How does an antibody grip a surface where exposed hydrophobic side chains lie among charged ones? It has to cover the greasy parts while leaving each charge with water or a partner. The target here is the probable U6 snRNA-associated Sm-like protein of Encephalitozoon cuniculi. Every structure and binding outcome below is predicted by computer, not measured.

Target: MLDPFCFLKMYLKERVEVKTKSGEAYTGTLEGFDEHINLMLTCSSVEGSEDKVLFLRGENILFVGPRLLL

Starting antibody Fv: VH: EVQLVESGGGLVKPGGSLRLSCAASGFTFSLFDMHWVRQTPEKRLEWVATIRSDGSKTYFPDSVKGRFTISRDNAKNSLYLQMNSLRAEDTAVYYCARLMYFVFPLFEEDMDVWGQGTTVTVSS VL: DIVMTQTPLSLSVTPGQPASISCKSSQRLSRSKRINLLNWYLQKPGQSPQLLIYYAKHRASGVPDRFSGSGSGTDFTLKISRVEAEDVGVYYCMQNLQGPMTFGGGTKVEIK

A model of the two together, with the target as the first chain:
């Protein structure tokens, strides 16, 4: 089974999809993570050059993976 | 205990329509993207549709785009495939699937789930 | 579309002997240097497909350790170290890098 920290290290600065246990879905660039699998993502606004920073608590994460390109 | 059960298959003439249903149980259906995958008589597997967990986006290969529509009713734990303008090459066993493309280590049942399939035959 | 080519089309294997199945993709399946979006499935007779291997080399839950996946880029291999009767069926590779998701043509494994 893939070690989640190995996955997160491989995807630093890459686009990921995060689904929470409550059903929210987030797509953004993985900027950082900690030993509790708390995540920091950035998302870009279409009209602005400003990135939004999202902090996601590891206890609420259902899955993290590469963004599916369909 | 996790199950997907397809229904609605049958014999239909070219140009006809058919609606497939998939009943989900044993998991929180509304959290997962859902897919239809078909298996031709030659045993080839072909992806045919995807719908996001909240129903907000749908995706299709060129072979069925414009003819097939995928929908879901999260209150009823149900997934649907509306197939219009059917052709002989659409003859297949149609599977409803929850496909997993990565694993988070806290979830013991994060594997793919496939139904048993429902057979669609398009023939004059 | 990414074309997935499997070889051989069929294998007839003496019980307890190894088996090896090749899958080649028309494009690289790596999103990152270490992750290849290539899955292996087994369809046993009369059943629907079941996931064996994800990300080219990681066994799905409950899959025996006699199954192993390897390869990267465009060339991938599934190995069964000692084939058992329950391993009979058709094996498929599948790419999940980009749409449309595509499958290999299948490799039938049977016991001789």
């Amino acid at each position: 089974m893939l070690d989640p920290f190995c996955f997160l290290k491989m995807y630093l600065k890459e686009r990921v999809e995060v689904k929470t246990k409550s059903g929210e879905a987030y797509t953004g660039t993985l900027e950082g993570f900690d030993e509790h699998i708390n995540l920091m993502l950035t998302c870009s606004s279409v009209e602005g050059s400003e990135d939004k920073v999202l902090f996601l608590r590891g206890e609420n994460i259902l899955f993290v993976g590469p963004r599916l390109l369909l | 205990e996790v199950q997907l059960v397809e229904s609605g298959g049958g014999l239909v003439k070219p140009g006809g329509s058919l609606r497939l249903s998939c009943a989900a149980s044993g998991f929180t259906f509304s959290l997962f993207d859902m897919h239809w995958v078909r298996q031709t008589p030659e045993k080839r597997l072909e992806w045919v549709a995807t719908i996001r967990s909240d129903g907000s986006k749908t995706y299709f290969p060129d072979s069925v785009k414009g003819r097939f529509t995928i929908s879901r009713d999260n209150a009823k734990n149900s997934l649907y495939l509306q197939m219009n303008s059917l052709r002989a090459e659409d003859t297949a066993v149609y599977y409803c699937a929850r496909l997993m493309y990565f694993v988070f280590p806290l979830f013991e049942e994060d594997m793919d789930v496939w139904g048993q399939g429902t057979t669609v035959t398009v023939s004059s | 579309d990414i074309v997935m080519t499997q070889t051989p089309l069929s294998l007839s294997v003496t019980p307890g002997q190894p088996a090896s199945i090749s899958c080649k993709s028309s494009q690289r399946l790596s999103r990152s240097k270490r992750i290849n979006l290539l899955n292996w499935y087994l369809q046993k007779p009369g059943q629907s497909p079941q996931l064996l291997i994800y990300y080219a080399k990681h066994r799905a839950s409950g899959v025996p350790d006699r199954f192993s996946g390897s390869g990267s880029g465009t060339d991938f291999t599934l190995k069964i170290s000692r084939v058992e009767a329950e391993d009979v069926g058709v094996y498929y590779c599948m790419q999940n890098l980009q749409g449309p998701m595509t499958f290999g043509g299948g490799t039938k494994v049977e016991i001789k």

Numbering is sequential along each chain. Antibody residues are marked VH or VL, and unmarked residues belong to the target. Each step mutates the working design, the best so far, and its mutations are kept only if it ranks higher.

Problem 1. VH F32 in CDR-H1 has no steady contact, and framework VL Y54 grazes M1 and L2. What do VH F32W and VL Y54E do?

Solution. The ranking holds steady. The tryptophan reaches L62 and F63, while the glutamate finds no partner, so gain and loss may cancel.

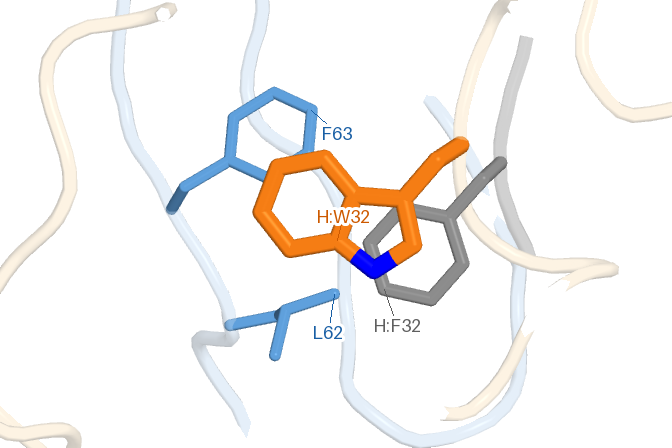
VH F32W beside L62 and F63, with the old side chain gray, the new one orange and target residues blue. Dashes in these pictures mark polar contacts in a single prediction; some don't hold up in repeat predictions, and the text doesn't count them.

Problem 2. In CDR-H2, VH T50 and VH Y59 touch L70; in CDR-H3, VH F102 covers F63, V64 and G65. How does VH T50A/Y59M/F102I fare?

Solution. It comes out behind in the prediction. Both CDR-H2 positions still touch L70, but the pose shifts and isoleucine reaches only F63. Thinner coverage of that strand may contribute.

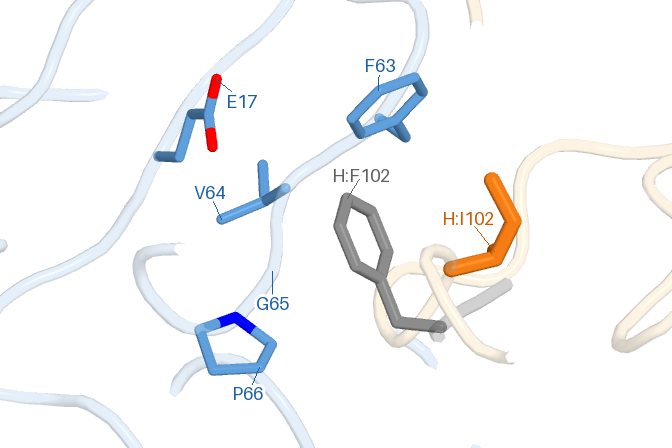
VH F102I beside F63, V64 and G65.

Problem 3. VH L31 (CDR-H1) touches L62, its backbone hydrogen-bonding to K19. VL R31 (CDR-L1) bonds to the R67 backbone and touches L69, which VL L97 (CDR-L3) grazes. What follows from VH L31N with VL R31T/L97Y?

Solution. The predicted effect is neutral. In a shifted pose, asparagine meets L62 and F63, threonine hydrogen-bonds to E14, and tyrosine still only brushes L69. Contacts seem merely exchanged.

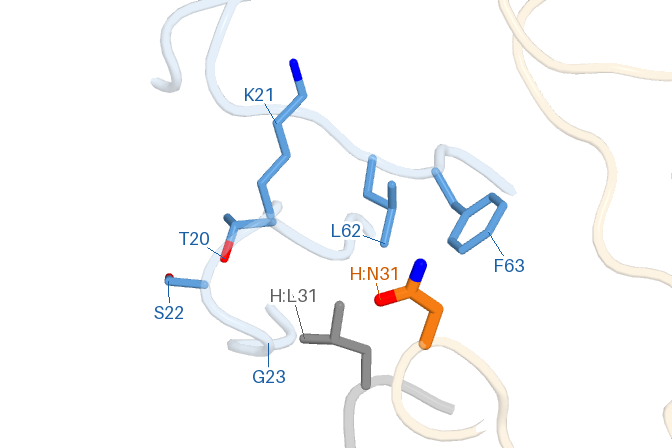
VH L31N near L62 and F63.

Problem 4. VH Y101 (CDR-H3) rests on P66, VL R31 engages R67 and L69, and VL S32 skims M10. What about VH Y101F with VL R31D/S32N?

Solution. Expected affinity hardly moves. Phenylalanine settles on L68, aspartate hydrogen-bonds to Y11, and asparagine bonds to the M10 backbone. These helix contacts may only replace those given up.

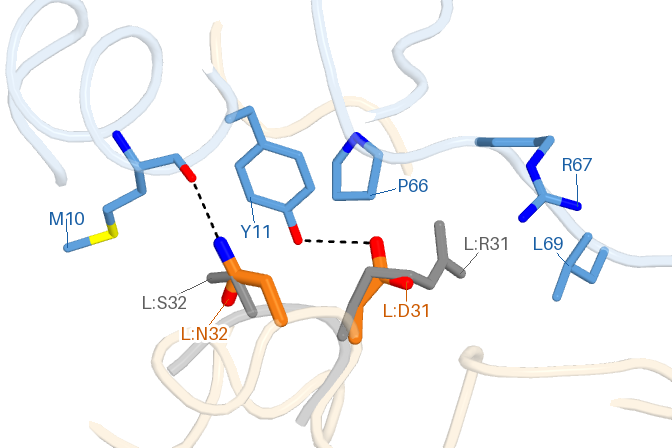
VL R31D/S32N near M10, Y11 and R67.

Problem 5. VL R31 engages R67 and L69, while VL H58 in CDR-L2 touches L2. How does VL R31E/H58Y compare?

Solution. It ranks higher and becomes the working design. Tyrosine covers M1 and L2, whereas glutamate only grazes Y11, P66 and R67. Elsewhere, VH V103 gains L2 and F7. Broader hydrophobic packing or less positive charge near R67 could be responsible.

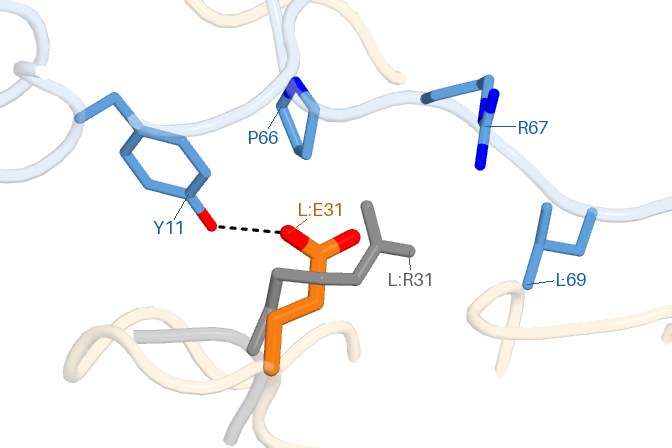
VL R31E near Y11, P66, R67 and L69.

Problem 6. In CDR-L1, VL R34 now grazes M10, and VL I35 lies against the helix residues F7, M10 and Y11. What does VL R34K/I35L do?

Solution. The modelled interface improves, and both mutations are kept. Lysine lies against Y11 and forms a salt bridge with E14, while leucine adds L2 to the helix contacts. The pair plausibly suits a greasy patch with an acidic edge, though neither is tested alone.

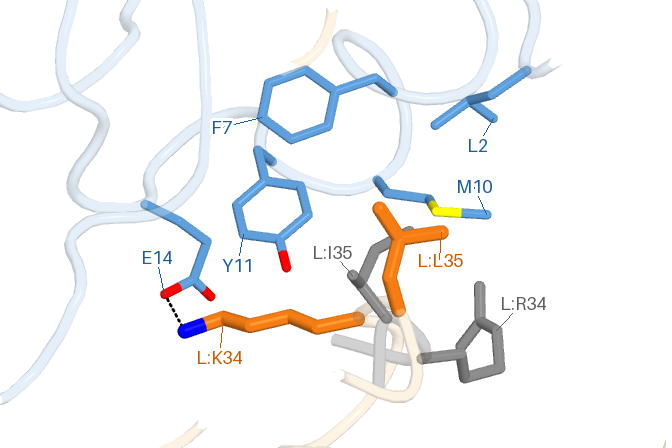
VL R34K/I35L with L2, F7, M10, Y11 and E14.

Problem 7. VH L106 (CDR-H3) leans on K21, and VL K33 (CDR-L1) brushes M10. Do VH L106M and VL K33Q matter?

Solution. The prediction is about level. Methionine keeps the K21 contact and glutamine has no steady partner, suggesting that the interface chemistry changes little.

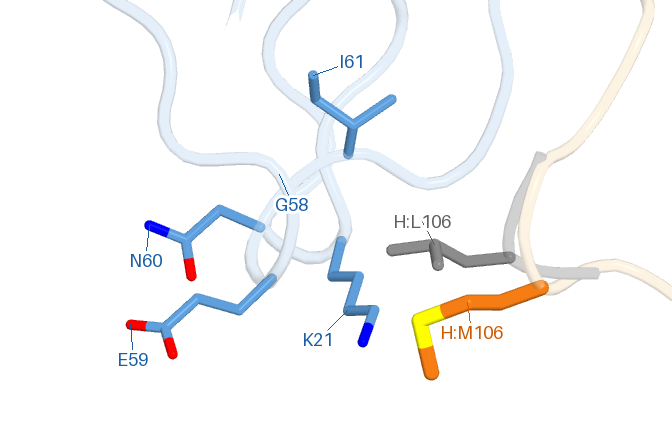
VH L106M near K21 and I61.

Problem 8. VH L31 touches L62. VH V103 (CDR-H3) contacts L2, P4 and F7 and pairs its backbone with V64. VL L35 covers L2 and the helix. How do VH L31S/V103L and VL L35M fare?

Solution. They are expected to reduce affinity. Serine bonds to the K21 backbone and methionine retains the helix patch, but VH L103 loses L2 and the V64 hydrogen bond, and VH F102 leaves F63. Valine's branching favors extended backbones, so leucine may pair less readily with the strand.

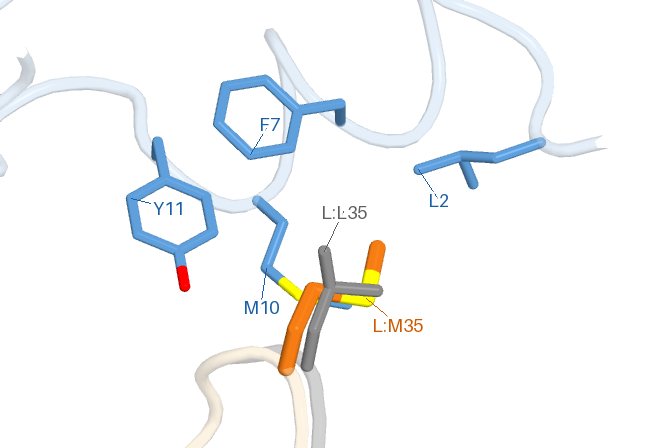
VL L35M among L2, F7, M10 and Y11.

Problem 9. VH F102 touches F63, and VL Y58 covers M1 and L2. What happens with VH F102K and VL Y58W?

Solution. The rank is essentially unchanged. Both keep their partners, lysine presumably through its hydrocarbon stem. VH V103 loses its V64 bond and some packing, perhaps offset as VH P105 gains F7 and VH L106 gains P4 and I37.

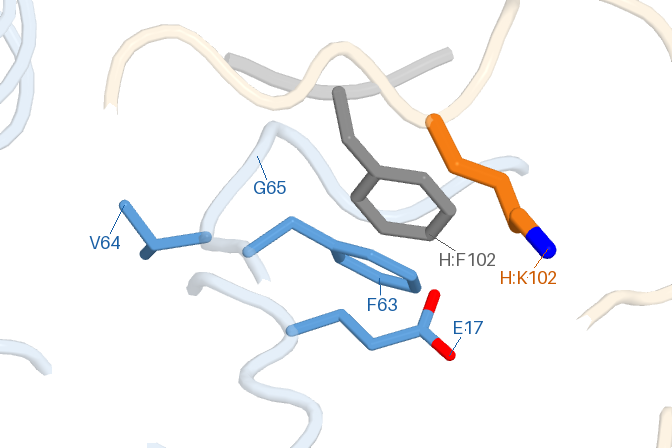
VH F102K near E17 and F63.

Problem 10. VH L31 sits on L62, and VH Y101 now sits on L68. What does VH L31N/Y101F bring?

Solution. Neither design leads in the prediction. Both contacts persist, suggesting that the leucine side chain and tyrosine hydroxyl are replaceable.

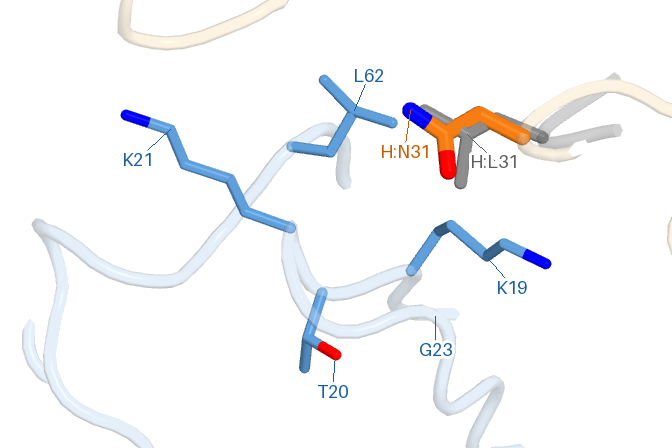
VH L31N near K19 and L62.

Problem 11. Starting from those same contacts with L62 and L68, what does VH L31E/Y101W bring?

Solution. The predicted effect is negative. Glutamate stays on L62 and tryptophan spans L68 and L70, but VH T50 and VL M101 lose L70. The larger ring may disturb the seating of the target's tail.

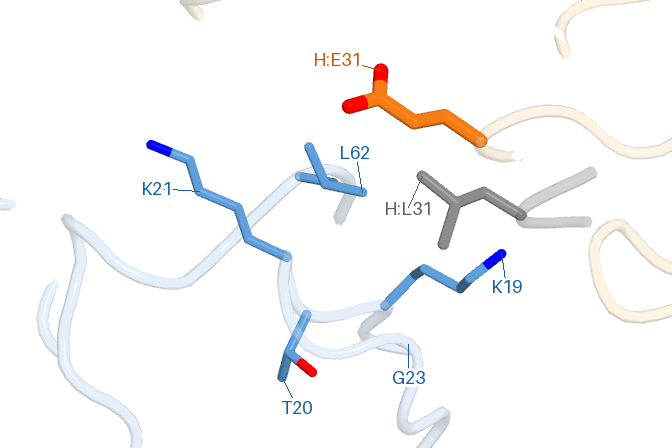
VH L31E near K19, K21 and L62.

Problem 12. In CDR-H3, VH Y101 touches L68, while VH F104 now only skims L62 and F63. How does VH Y101F/F104L compare?

Solution. It ranks about the same. Phenylalanine keeps L68 and leucine settles against F63, apparently a near-equivalent hydrophobic arrangement.

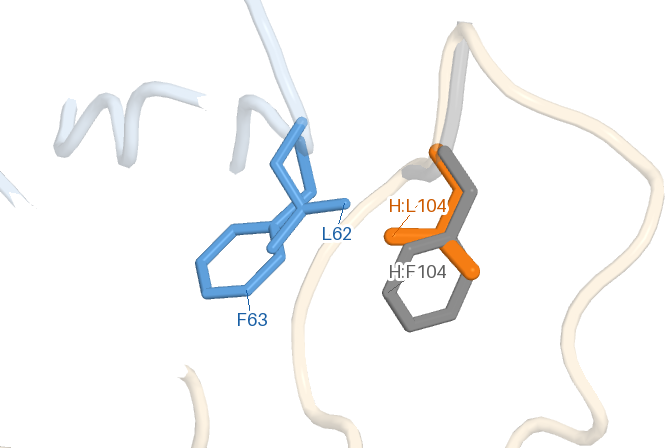
VH F104L beside L62 and F63.

Problem 13. VH L31 touches L62, VH L106 touches K21, and VL K34 engages Y11 and E14. What about VH L31N/L106D with VL K34R?

Solution. Predicted affinity stays much as it was. Asparagine and arginine preserve the old contacts, and aspartate forms a salt bridge with K21. That bridge may only repay the cost of stripping water from its charges.

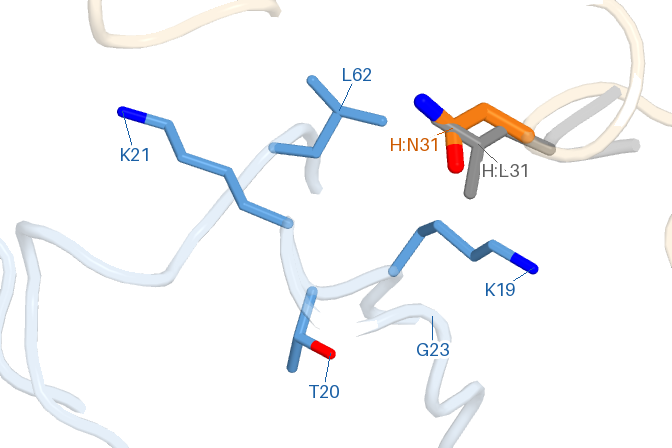
VH L31N near K21 and L62.

Problem 14. VH F104 skims L62 and F63. In CDR-L3, VL N96 touches L68 and VL Q98 grazes L69. What do VH F104I and VL N96H/Q98R do?

Solution. They come out slightly ahead in the prediction and join the working design. Isoleucine nestles against P4 and V64 and makes a backbone hydrogen bond with V64. Histidine has no steady contact, and arginine only grazes L69. Strand pairing is a plausible cause, but the mutations are not separated.

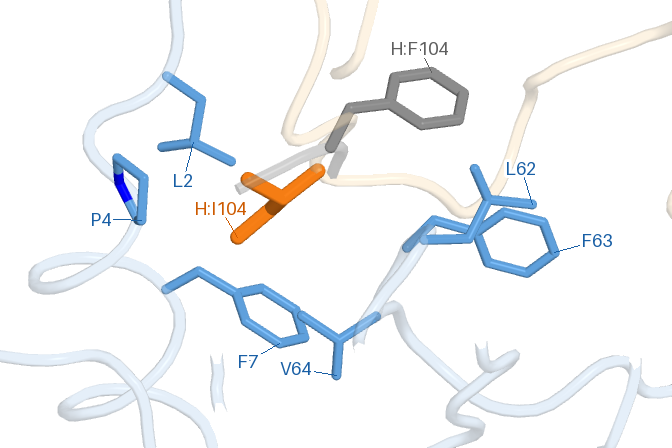
VH F104I with P4, L62, F63 and V64.

Problem 15. In CDR-H3, VH M100 now touches F63 and VH L106 touches I61; VL N36 (CDR-L1) has no steady partner. What follows from VH M100K/L106D with VL N36D?

Solution. The modelled interface is about as good as before. Lysine loses F63, VH D106 pairs its backbone with L62, and VL D36 remains unengaged. The new bond may balance the lost packing.

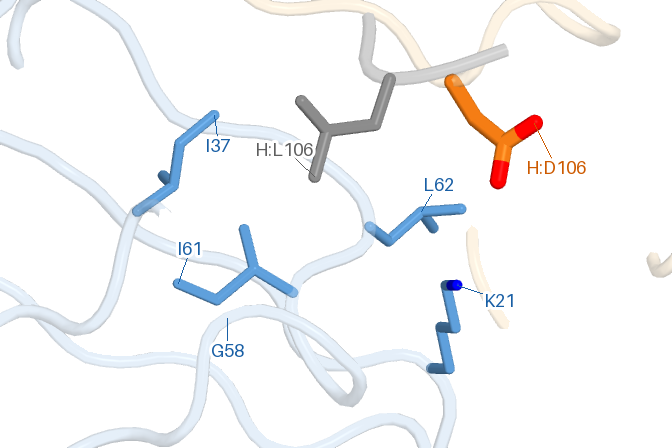
VH L106D near K21, I61 and L62.

Problem 16. VH L31 touches L62, VH R52 (CDR-H2) touches L68 and forms a salt bridge with E17, and VL Y58 rests on L2. How do VH L31Q/R52H and VL Y58V fare?

Solution. The modelled interface deteriorates. Glutamine bonds to the K21 backbone and valine meets M1 and L2, but histidine makes no steady contact, and VL K34 loses Y11 and E14. Losing both bridges to glutamates probably outweighs a new one between VH D33 and K19.

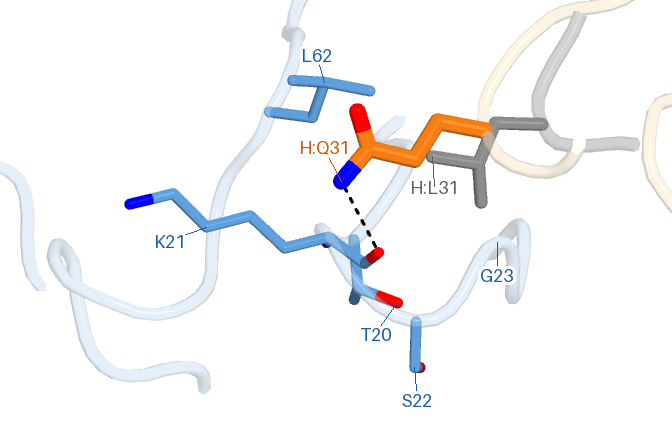
VH L31Q near K21 and L62.

The best design comes from step 14 and carries VH F104I with VL R31E/R34K/I35L/H58Y/N96H/Q98R. It ranks far higher than the start, although its interface is predicted with only moderate confidence.

Final design: VH: EVQLVESGGGLVKPGGSLRLSCAASGFTFSLFDMHWVRQTPEKRLEWVATIRSDGSKTYFPDSVKGRFTISRDNAKNSLYLQMNSLRAEDTAVYYCARLMYFVIPLFEEDMDVWGQGTTVTVSS VL: DIVMTQTPLSLSVTPGQPASISCKSSQRLSESKKLNLLNWYLQKPGQSPQLLIYYAKYRASGVPDRFSGSGSGTDFTLKISRVEAEDVGVYYCMQHLRGPMTFGGGTKVEIK

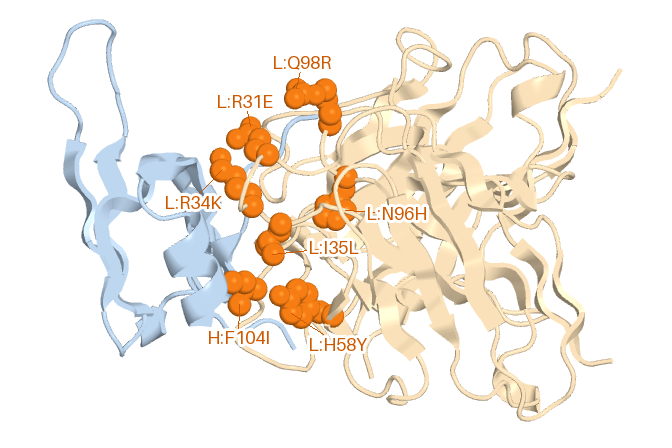
The final complex, with the target pale blue, the antibody pale orange and side chains that differ from the start as orange spheres.

The predictions favor hydrophobic coverage bordered by matched charges. The patch formed by L2, F7, M10 and Y11 suits leucine at VL 35, with a large aromatic at VL 58 over L2. The strand around F63 and V64 suits hydrophobic CDR-H3 residues, notably isoleucine at VH 104 with its backbone paired to V64. Along the tail, L68 takes tyrosine or phenylalanine at VH 101, L69 pairs with the backbone of VL G99, and L70 sits among VH W47, VH T50, VH Y59 and VL M101. At the edges, the models favor lysine or arginine at VL 34 for E14, and arginine at VH 52 for E17.

The cautions are inferred from combined mutations: avoid crowding L70 with tryptophan at VH 101, giving up the V64 backbone bond without compensating packing, or breaking the salt bridges to E14 and E17. No step placing a polar residue at VH 31 or aspartate at VH 106 ranks higher, so a new polar contact alone is little reason to expect greater affinity.